# Designing a nanobody against a DUF952 protein

The target is a DUF952 domain-containing protein from Kitasatospora.

Target sequence: MIYHLAPLDDWLHDPGRPYAAASLLTDGFIHCSADEQTVLAVANAFFAEAQGPLMALLIEESLVEPMVKWEAPDGEPPAGATPGILFPHVYGRLNRTAVVGLEKLERGPDGRWATLLPWS

Starting nanobody, numbered sequentially rather than by an antibody scheme: QVQLVESGGGPVEAGGSLRLSCAASGRTDSIIYTAWFRQAPGKEREFLSVLLNFGDYTSIADSVKGRFTMSRDPAKITVYLQMNGLKPEDTAVYYCAAFHFRPNGGGRYRGGELDWGQGTQVTVSS

Structure prediction before any mutation:
Amino acid sequence: MIYHLAPLDDWLHDPGRPYAAASLLTDGFIHCSADEQTVLAVANAFFAEAQGPLMALLIEESLVEPMVKWEAPDGEPPAGATPGILFPHVYGRLNRTAVVGLEKLERGPDGRWATLLPWS
Amino acid sequence: QVQLVESGGGPVEAGGSLRLSCAASGRTDSIIYTAWFRQAPGKEREFLSVLLNFGDYTSIADSVKGRFTMSRDPAKITVYLQMNGLKPEDTAVYYCAAFHFRPNGGGRYRGGELDWGQGTQVTVSS
């Protein structure tokens, strides 16, 4: 199980085609995380000011059609990430059939992303 | 599997309005989102709008923003596409599609699937 953090609007954009995060154009791959602790760290590091719903896509790696490489972070990992973690990178558009679940991120009382809740 | 049936298409004069319906049946409890697409003759299928089935979030393509709106009934099994200010270039077959998990129950997801309706023709005369 790997996780991709996406604004809901990005995931729902052009839903008849494979999913593309903006990073596919800028970095050449889609950024994923290995666990929920790291997802929250990434959300607070890069999506602290995000408007609208923020989702974690639950991805079954064996169903992903593009190449997945597990790579060290560029520089320091986000604060609160699991120590020593590698980051799965999806080198191409993500086939939506690889998504096996959704979780929504919720802010705590301090306004930081604090929990992931199952979809529904 | 989820079965989808579109309705509400037909001929309409330019400037007119239509409301399309997409009724879902089958394993509807697994639907995550429902979307509208259209395909004009000789063109690729075009995304129009999407509605998240849990919550009220919708998104609509720039090409139809301000003219088309998407909604659903309170029971959340039928979605609608309200089309206003119709133009001849809106002539197309309109499809709904549903993205869903766990098509056969069992408490675990099996991966996502996008199921399509059969389409409804909209023809806008000048």

Every structure and binding effect described here is computed, not measured.

## Step 1

Do the nanobody mutations V to L at position 50, Y to F at 109 and G to F at 111 improve, impair or maintain predicted binding?

Result: They likely impair it, and the starting design remains the running best. V50 in CDR2 rests against target L12 and P15, while Y109 and G111 in CDR3 only graze the region around target V100. The variant has no reliable pose. Added bulk at 50 or 111 may crowd the interface.

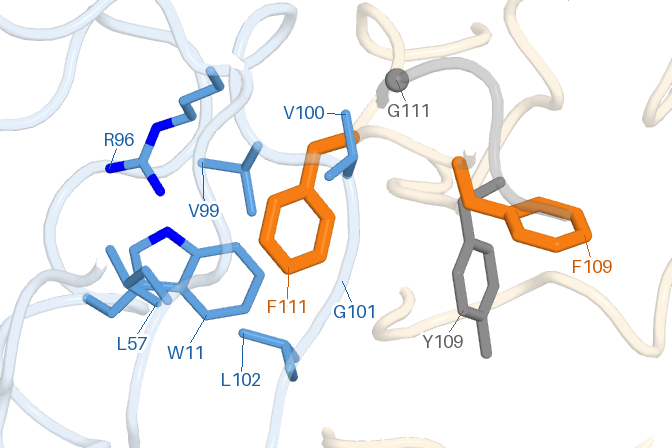
G111F and Y109F laid onto the earlier pose near target V99 and V100, with old side chains gray, new ones orange and target residues blue. The close-ups each come from a single predicted structure, whose polar contacts are dashed; the text follows the consensus of the predictions, so the two can differ.

## Step 2

Do Y to F at position 33, F to V at 54 and Y to F at 109 cost us any predicted binding?

Result: No, the predicted gain is large, and this becomes the running best. In CDR1, F33 keeps the tyrosine's contacts with target W11, L12 and P15. V54 in CDR2 holds target W119 but loses S120, and F109 now lies against target S62 and L63. Shedding hydroxyls may suit these largely nonpolar surfaces, though no mutation can be credited alone.

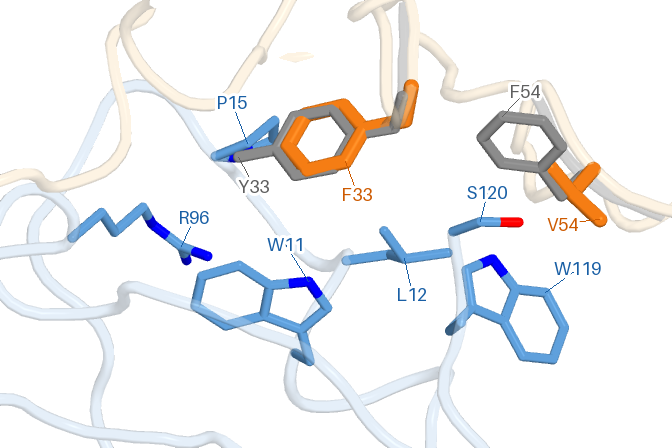
Y33F and F54V with target W11, L12, P15, W119 and S120.

## Step 3

If we make V to F at position 54, F to Y at 99 and G to S at 112, do we lose predicted affinity?

Result: No, the model says we gain it, and all three carry forward. F54 recovers target S120. In CDR3, Y99 still sits against target W11 and R96 and adds a hydrogen bond to the R96 backbone, plausibly through its hydroxyl. The backbone hydrogen bond to target V99 passes from nanobody position 112 to G111, and nanobody R110 gains contact with target L63. Any of these could contribute.

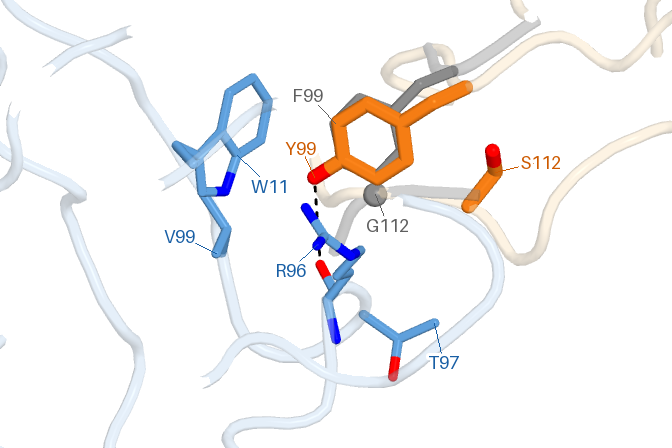
F99Y and G112S with target W11, R96, T97 and V99.

## Step 4

Would Y to H at position 57, G to T at 111 and L to W at 114 disrupt modelled binding?

Result: Yes, severely, so we keep the step 3 design. Y57 in CDR2 covers target L8, D9 and L12 and hydrogen-bonds to D9, G111 bonds to target V99, and L114 in CDR3 only brushes target P15 and G16. The variant cannot be placed with confidence. Histidine may be too short to replace the tyrosine.

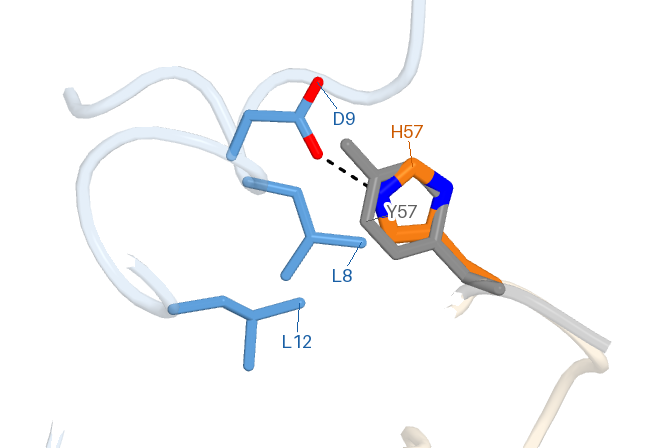
Y57H with target L8, D9 and L12.

## Step 5

Is the variant with F to Y at position 54, F to V at 101 and S to G at 112 an improvement or a regression?

Result: A large predicted regression, and it is dropped. Nanobody F101 in CDR3 lies along the target strand V100, G101 and L102, whereas the smaller valine finds no lasting contact. Y54 loses target W119 and barely reaches S120. Nanobody R110 leaves target L63, and G111 loses its backbone bond, so the damage is widespread.

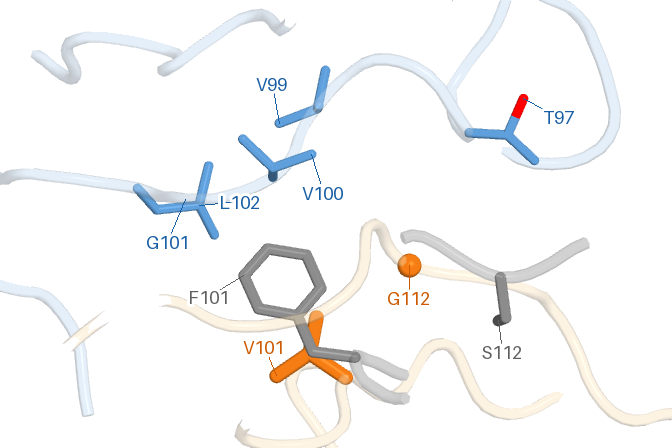
F101V and S112G with target T97 and V99 to L102.

## Step 6

How does predicted binding respond to Y to R at position 57, R to K at 110 and L to I at 114?

Result: It is likely much impaired, and the running best stands. No dependable pose emerges. Arginine could pair with target D9, but lacks the ring that Y57 lays on target L8 and L12. Lysine may not reproduce the contact of nanobody R110 with target L63 or its hydrogen bond to the target T97 backbone.

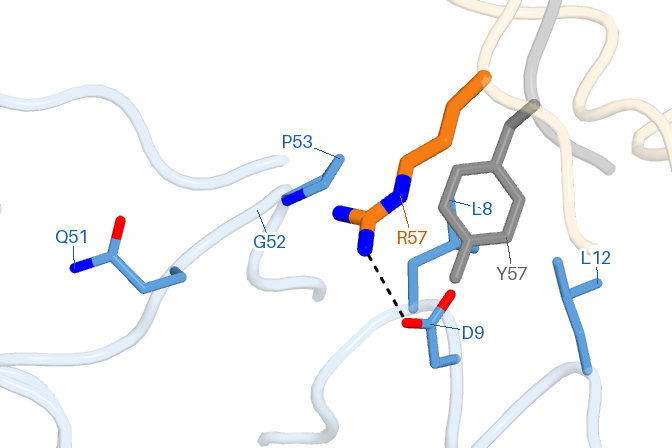
Y57R with target L8, D9 and L12.

## Step 7

Does V to Y at position 50 cost us anything in predicted binding?

Result: Yes, a great deal, so valine stays. V50 touches L12 on a target helix, and with tyrosine the model finds no convincing pose. This lone mutation suggests there is little spare room here, which also fits the leucine in step 1.

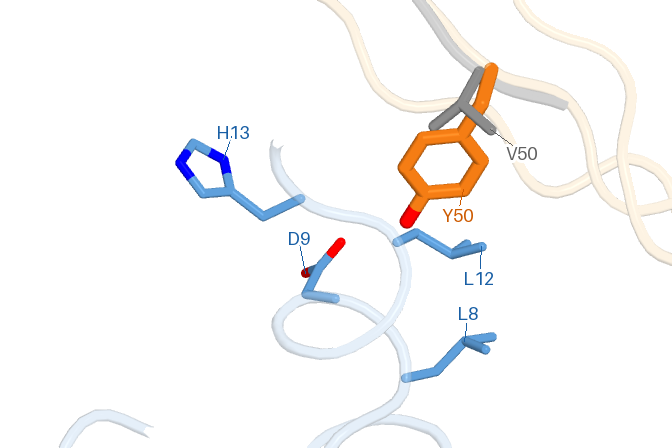
V50Y laid onto the earlier pose beside target L8, D9, L12 and H13.

## Step 8

If we make F to Y at position 54 on its own, do we lose predicted affinity?

Result: Yes, it falls sharply in the model, and F54 stays. Phenylalanine rests on target W119 and S120, while the tyrosine variant has no trustworthy pose. Since valine appeared in an improved design, the site may need a nonpolar side chain, with no place for an added hydroxyl.

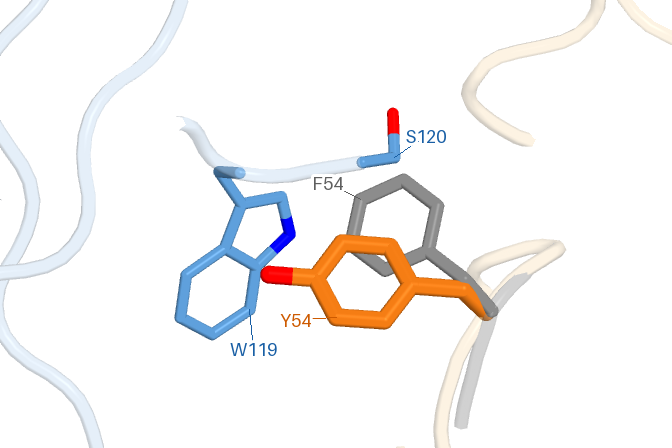
F54Y laid onto the earlier pose beside target W119 and S120.

## Step 9

Would F to S at position 101, E to D at 113 and L to E at 114 disrupt predicted binding?

Result: Yes, badly, and none is kept. The pose becomes uncertain. Serine removes the ring covering target V100 to L102, aspartate shortens a CDR3 side chain that leans on target T97, and glutamate brings charge near target P15 and G16. The lost ring is a plausible cause, echoing step 5.

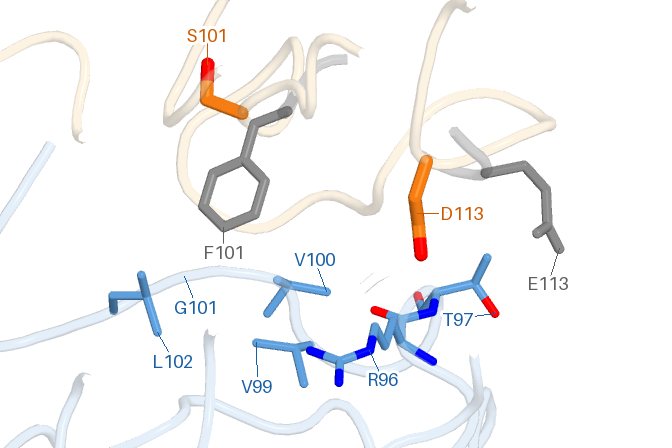
F101S and E113D with target R96, T97 and V99 to L102.

## Step 10

Is F to W at position 101 an improvement or a regression over the running best?

Result: A predicted improvement, and the new running best. W101 keeps target V100, G101 and L102 and also reaches V99. As the only mutation, it earns the credit. Target G101 has no side chain, so the strand probably offers a flat surface that a broad ring covers better than phenylalanine, valine or serine.

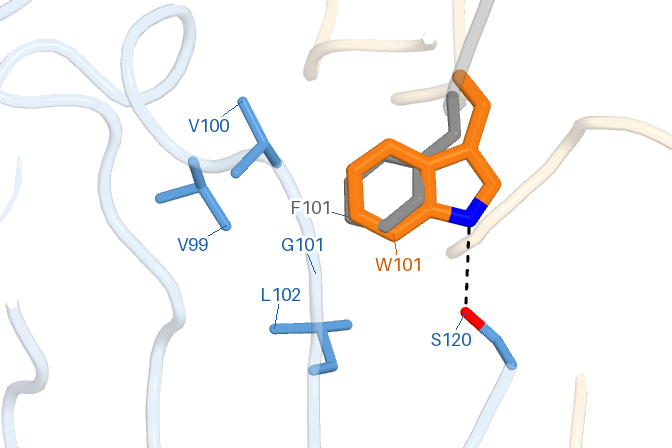
F101W with target V99, V100, G101 and L102.

## Step 11

Do Y to L at position 57, R to K at 102 and G to L at 111 improve, impair or maintain modelled binding?

Result: They likely impair it greatly, so we keep the step 10 design. No pose is credible. L57 cannot offer the tyrosine's hydrogen bond to target D9, and L111 adds bulk where the nanobody backbone meets target V99. R102 in CDR3 only skims target T97, making it a less obvious suspect.

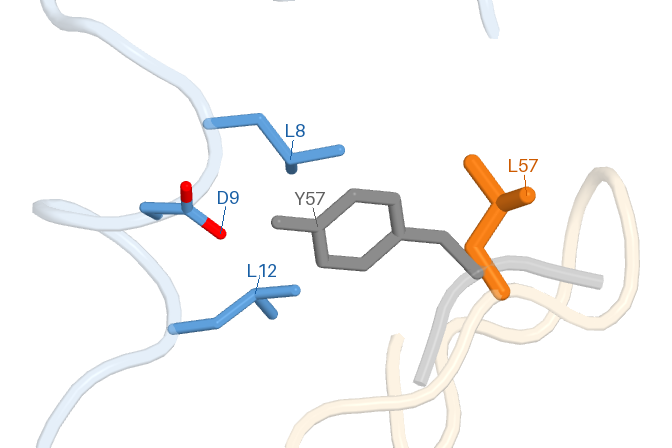
Y57L laid onto the earlier pose beside target L8, D9 and L12.

## Step 12

Do F to W at position 33, V to M at 50 and L to I at 52 cost us predicted binding?

Result: Yes, the predicted loss is large, and all are discarded. All three original residues touch target L12, with F33 also on target P15 and L52 in CDR2 on target L8 and W119. The variant has no reliable pose. Its residues remain hydrophobic, so size and shape are the likelier trouble.

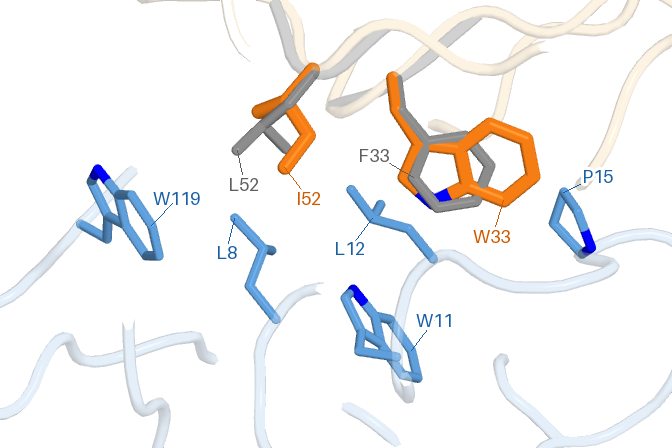
F33W and L52I laid onto the earlier pose beside target L8, L12, P15 and W119.

## Step 13

If we make L to K at position 52, F to S at 54 and Y to N at 99, do we lose predicted affinity?

Result: Yes, it drops steeply in the model, and the running best stands. The pose is again doubtful. K52 and S54 bring polar groups to the greasy surface around target W119, and N99 removes the ring from target W11 and R96. Each change probably sacrifices hydrophobic contact.

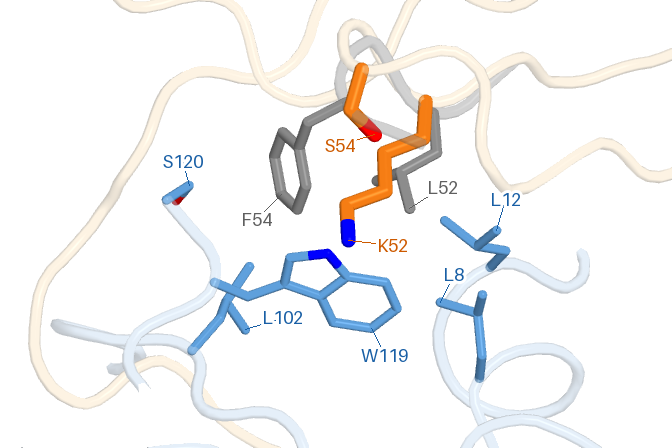
L52K and F54S laid onto the earlier pose beside target L8, L12, W119 and S120.

## Step 14

Would A to I at position 35 disrupt modelled binding?

Result: Yes, severely, so alanine stays. A35 in CDR1 only just reaches target P15, yet isoleucine leaves no convincing pose. So light a contact does not explain the loss. The branched side chain may crowd P15 or the nanobody's own neighbouring residues.

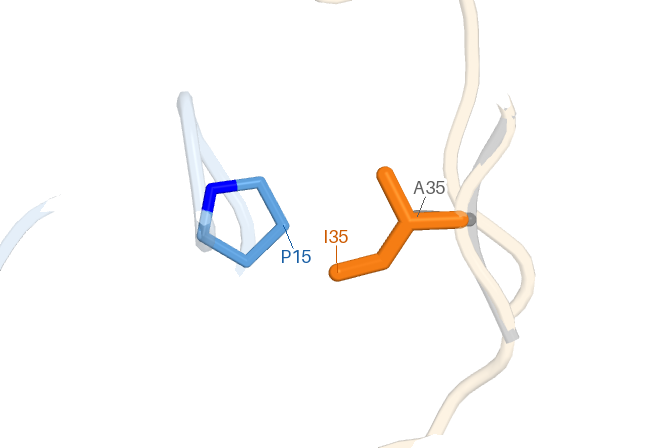
A35I laid onto the earlier pose beside target P15.

## Step 15

Is the variant with F to H at position 109, S to G at 112 and L to I at 114 an improvement or a regression?

Result: A large predicted regression, and it is set aside. H109 settles on target V100, which F109 now only grazes, and G112 makes a backbone bond to target V99. I114 stays peripheral. But nanobody R110 loses target L63 and T97, hydrogen bond included. R110 also slipped when G112 returned in step 5, so serine may help shape this loop.

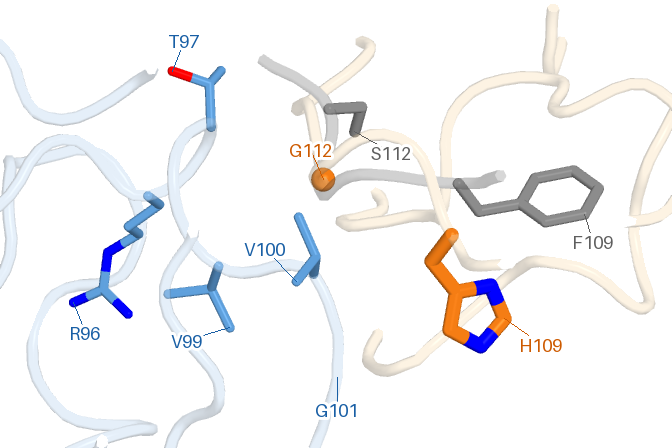
S112G and F109H with target R96, T97, V99 and V100.

## Step 16

How does predicted binding respond to F to D at position 54, G to T at 111 and L to I at 114?

Result: It is likely much impaired, and nothing carries forward. The charged D54 scarcely meets target W119 and S120, T111 lacks the backbone bond to target V99, and I114 remains marginal. Nanobody W101 loses target V99 and L102, and framework F37 loses target G16. A new contact between nanobody F109 and target E60 evidently cannot compensate.

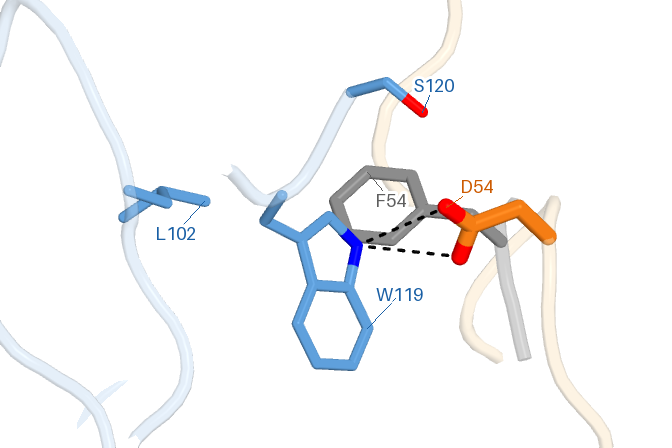
F54D with target L102, W119 and S120.

## Step 17

Do L to I at position 52, Y to H at 99 and R to M at 110 cost us anything in predicted binding?

Result: Yes, a lot, and the running best is unchanged. I52 keeps target L8 and W119 but loses L12. H99 still touches target W11 and R96, and M110 target L63 and T97, yet neither hydrogen-bonds to the target backbone. With most packing preserved, those bonds may well matter.

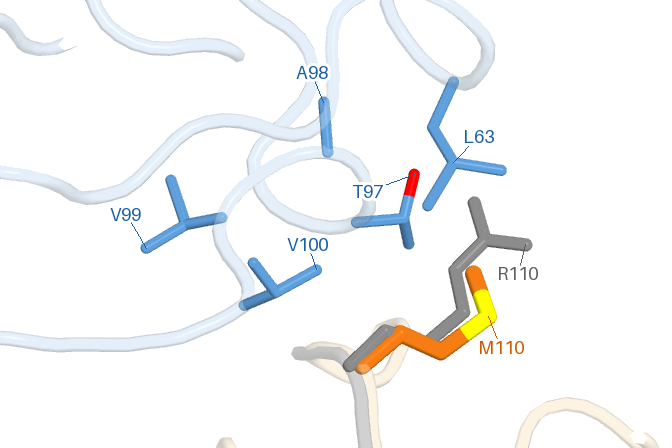
R110M with target L63, T97, A98 and V99.

## Step 18

If we make F to L at position 54, R to H at 102 and G to Q at 111, do we lose predicted affinity?

Result: Yes, the predicted fall is large, and we keep none of them. No dependable pose remains. L54 is still a nonpolar partner for target W119, and R102 made little contact. Suspicion falls on Q111, since every replacement of that glycine accompanies a loss, although none is tested alone.

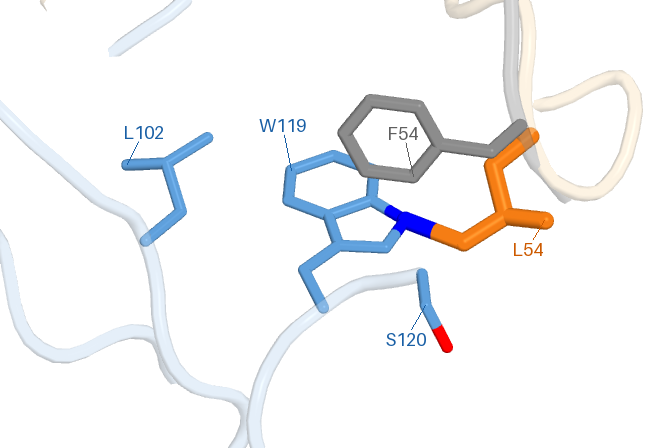
F54L with target L102, W119 and S120.

## What this target wants from a binder

The best design is that of step 10, with a confidently modelled interface and far better predicted binding than the start. It carries Y to F at positions 33 and 109, F to Y at 99, F to W at 101 and G to S at 112.

Final sequence: QVQLVESGGGPVEAGGSLRLSCAASGRTDSIIFTAWFRQAPGKEREFLSVLLNFGDYTSIADSVKGRFTMSRDPAKITVYLQMNGLKPEDTAVYYCAAYHWRPNGGGRFRGSELDWGQGTQVTVSS

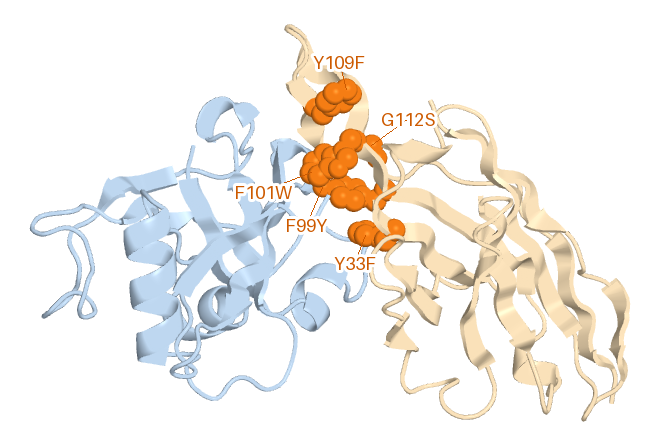
The final complex, with the target pale blue, the nanobody pale orange and side chains that differ from the start as orange spheres.

The predictions favor a close hydrophobic fit over target L8, L12, P15 and W119, supplied by nanobody F33, V50, L52 and F54, with framework F37 and F47 around target P15. They also favor a broad aromatic ring at nanobody position 101, where tryptophan covers target V99 to L102.

The favored hydrogen bonds run from nanobody Y57 to target D9, and from nanobody Y99, R110 and G111 to the backbone of target R96, T97 and V99, respectively. S112 may support that arrangement, while E113 leans on target T97. This evidence comes from combined mutations and is less certain.

Single mutations argue most clearly against extra bulk at nanobody positions 35 and 50 and a hydroxyl at 54. More tentatively, the predictions disfavor polar residues at 52, small ones at 101, any side chain at 111, and replacements that give up the hydrogen bonds at 57, 99 or 110.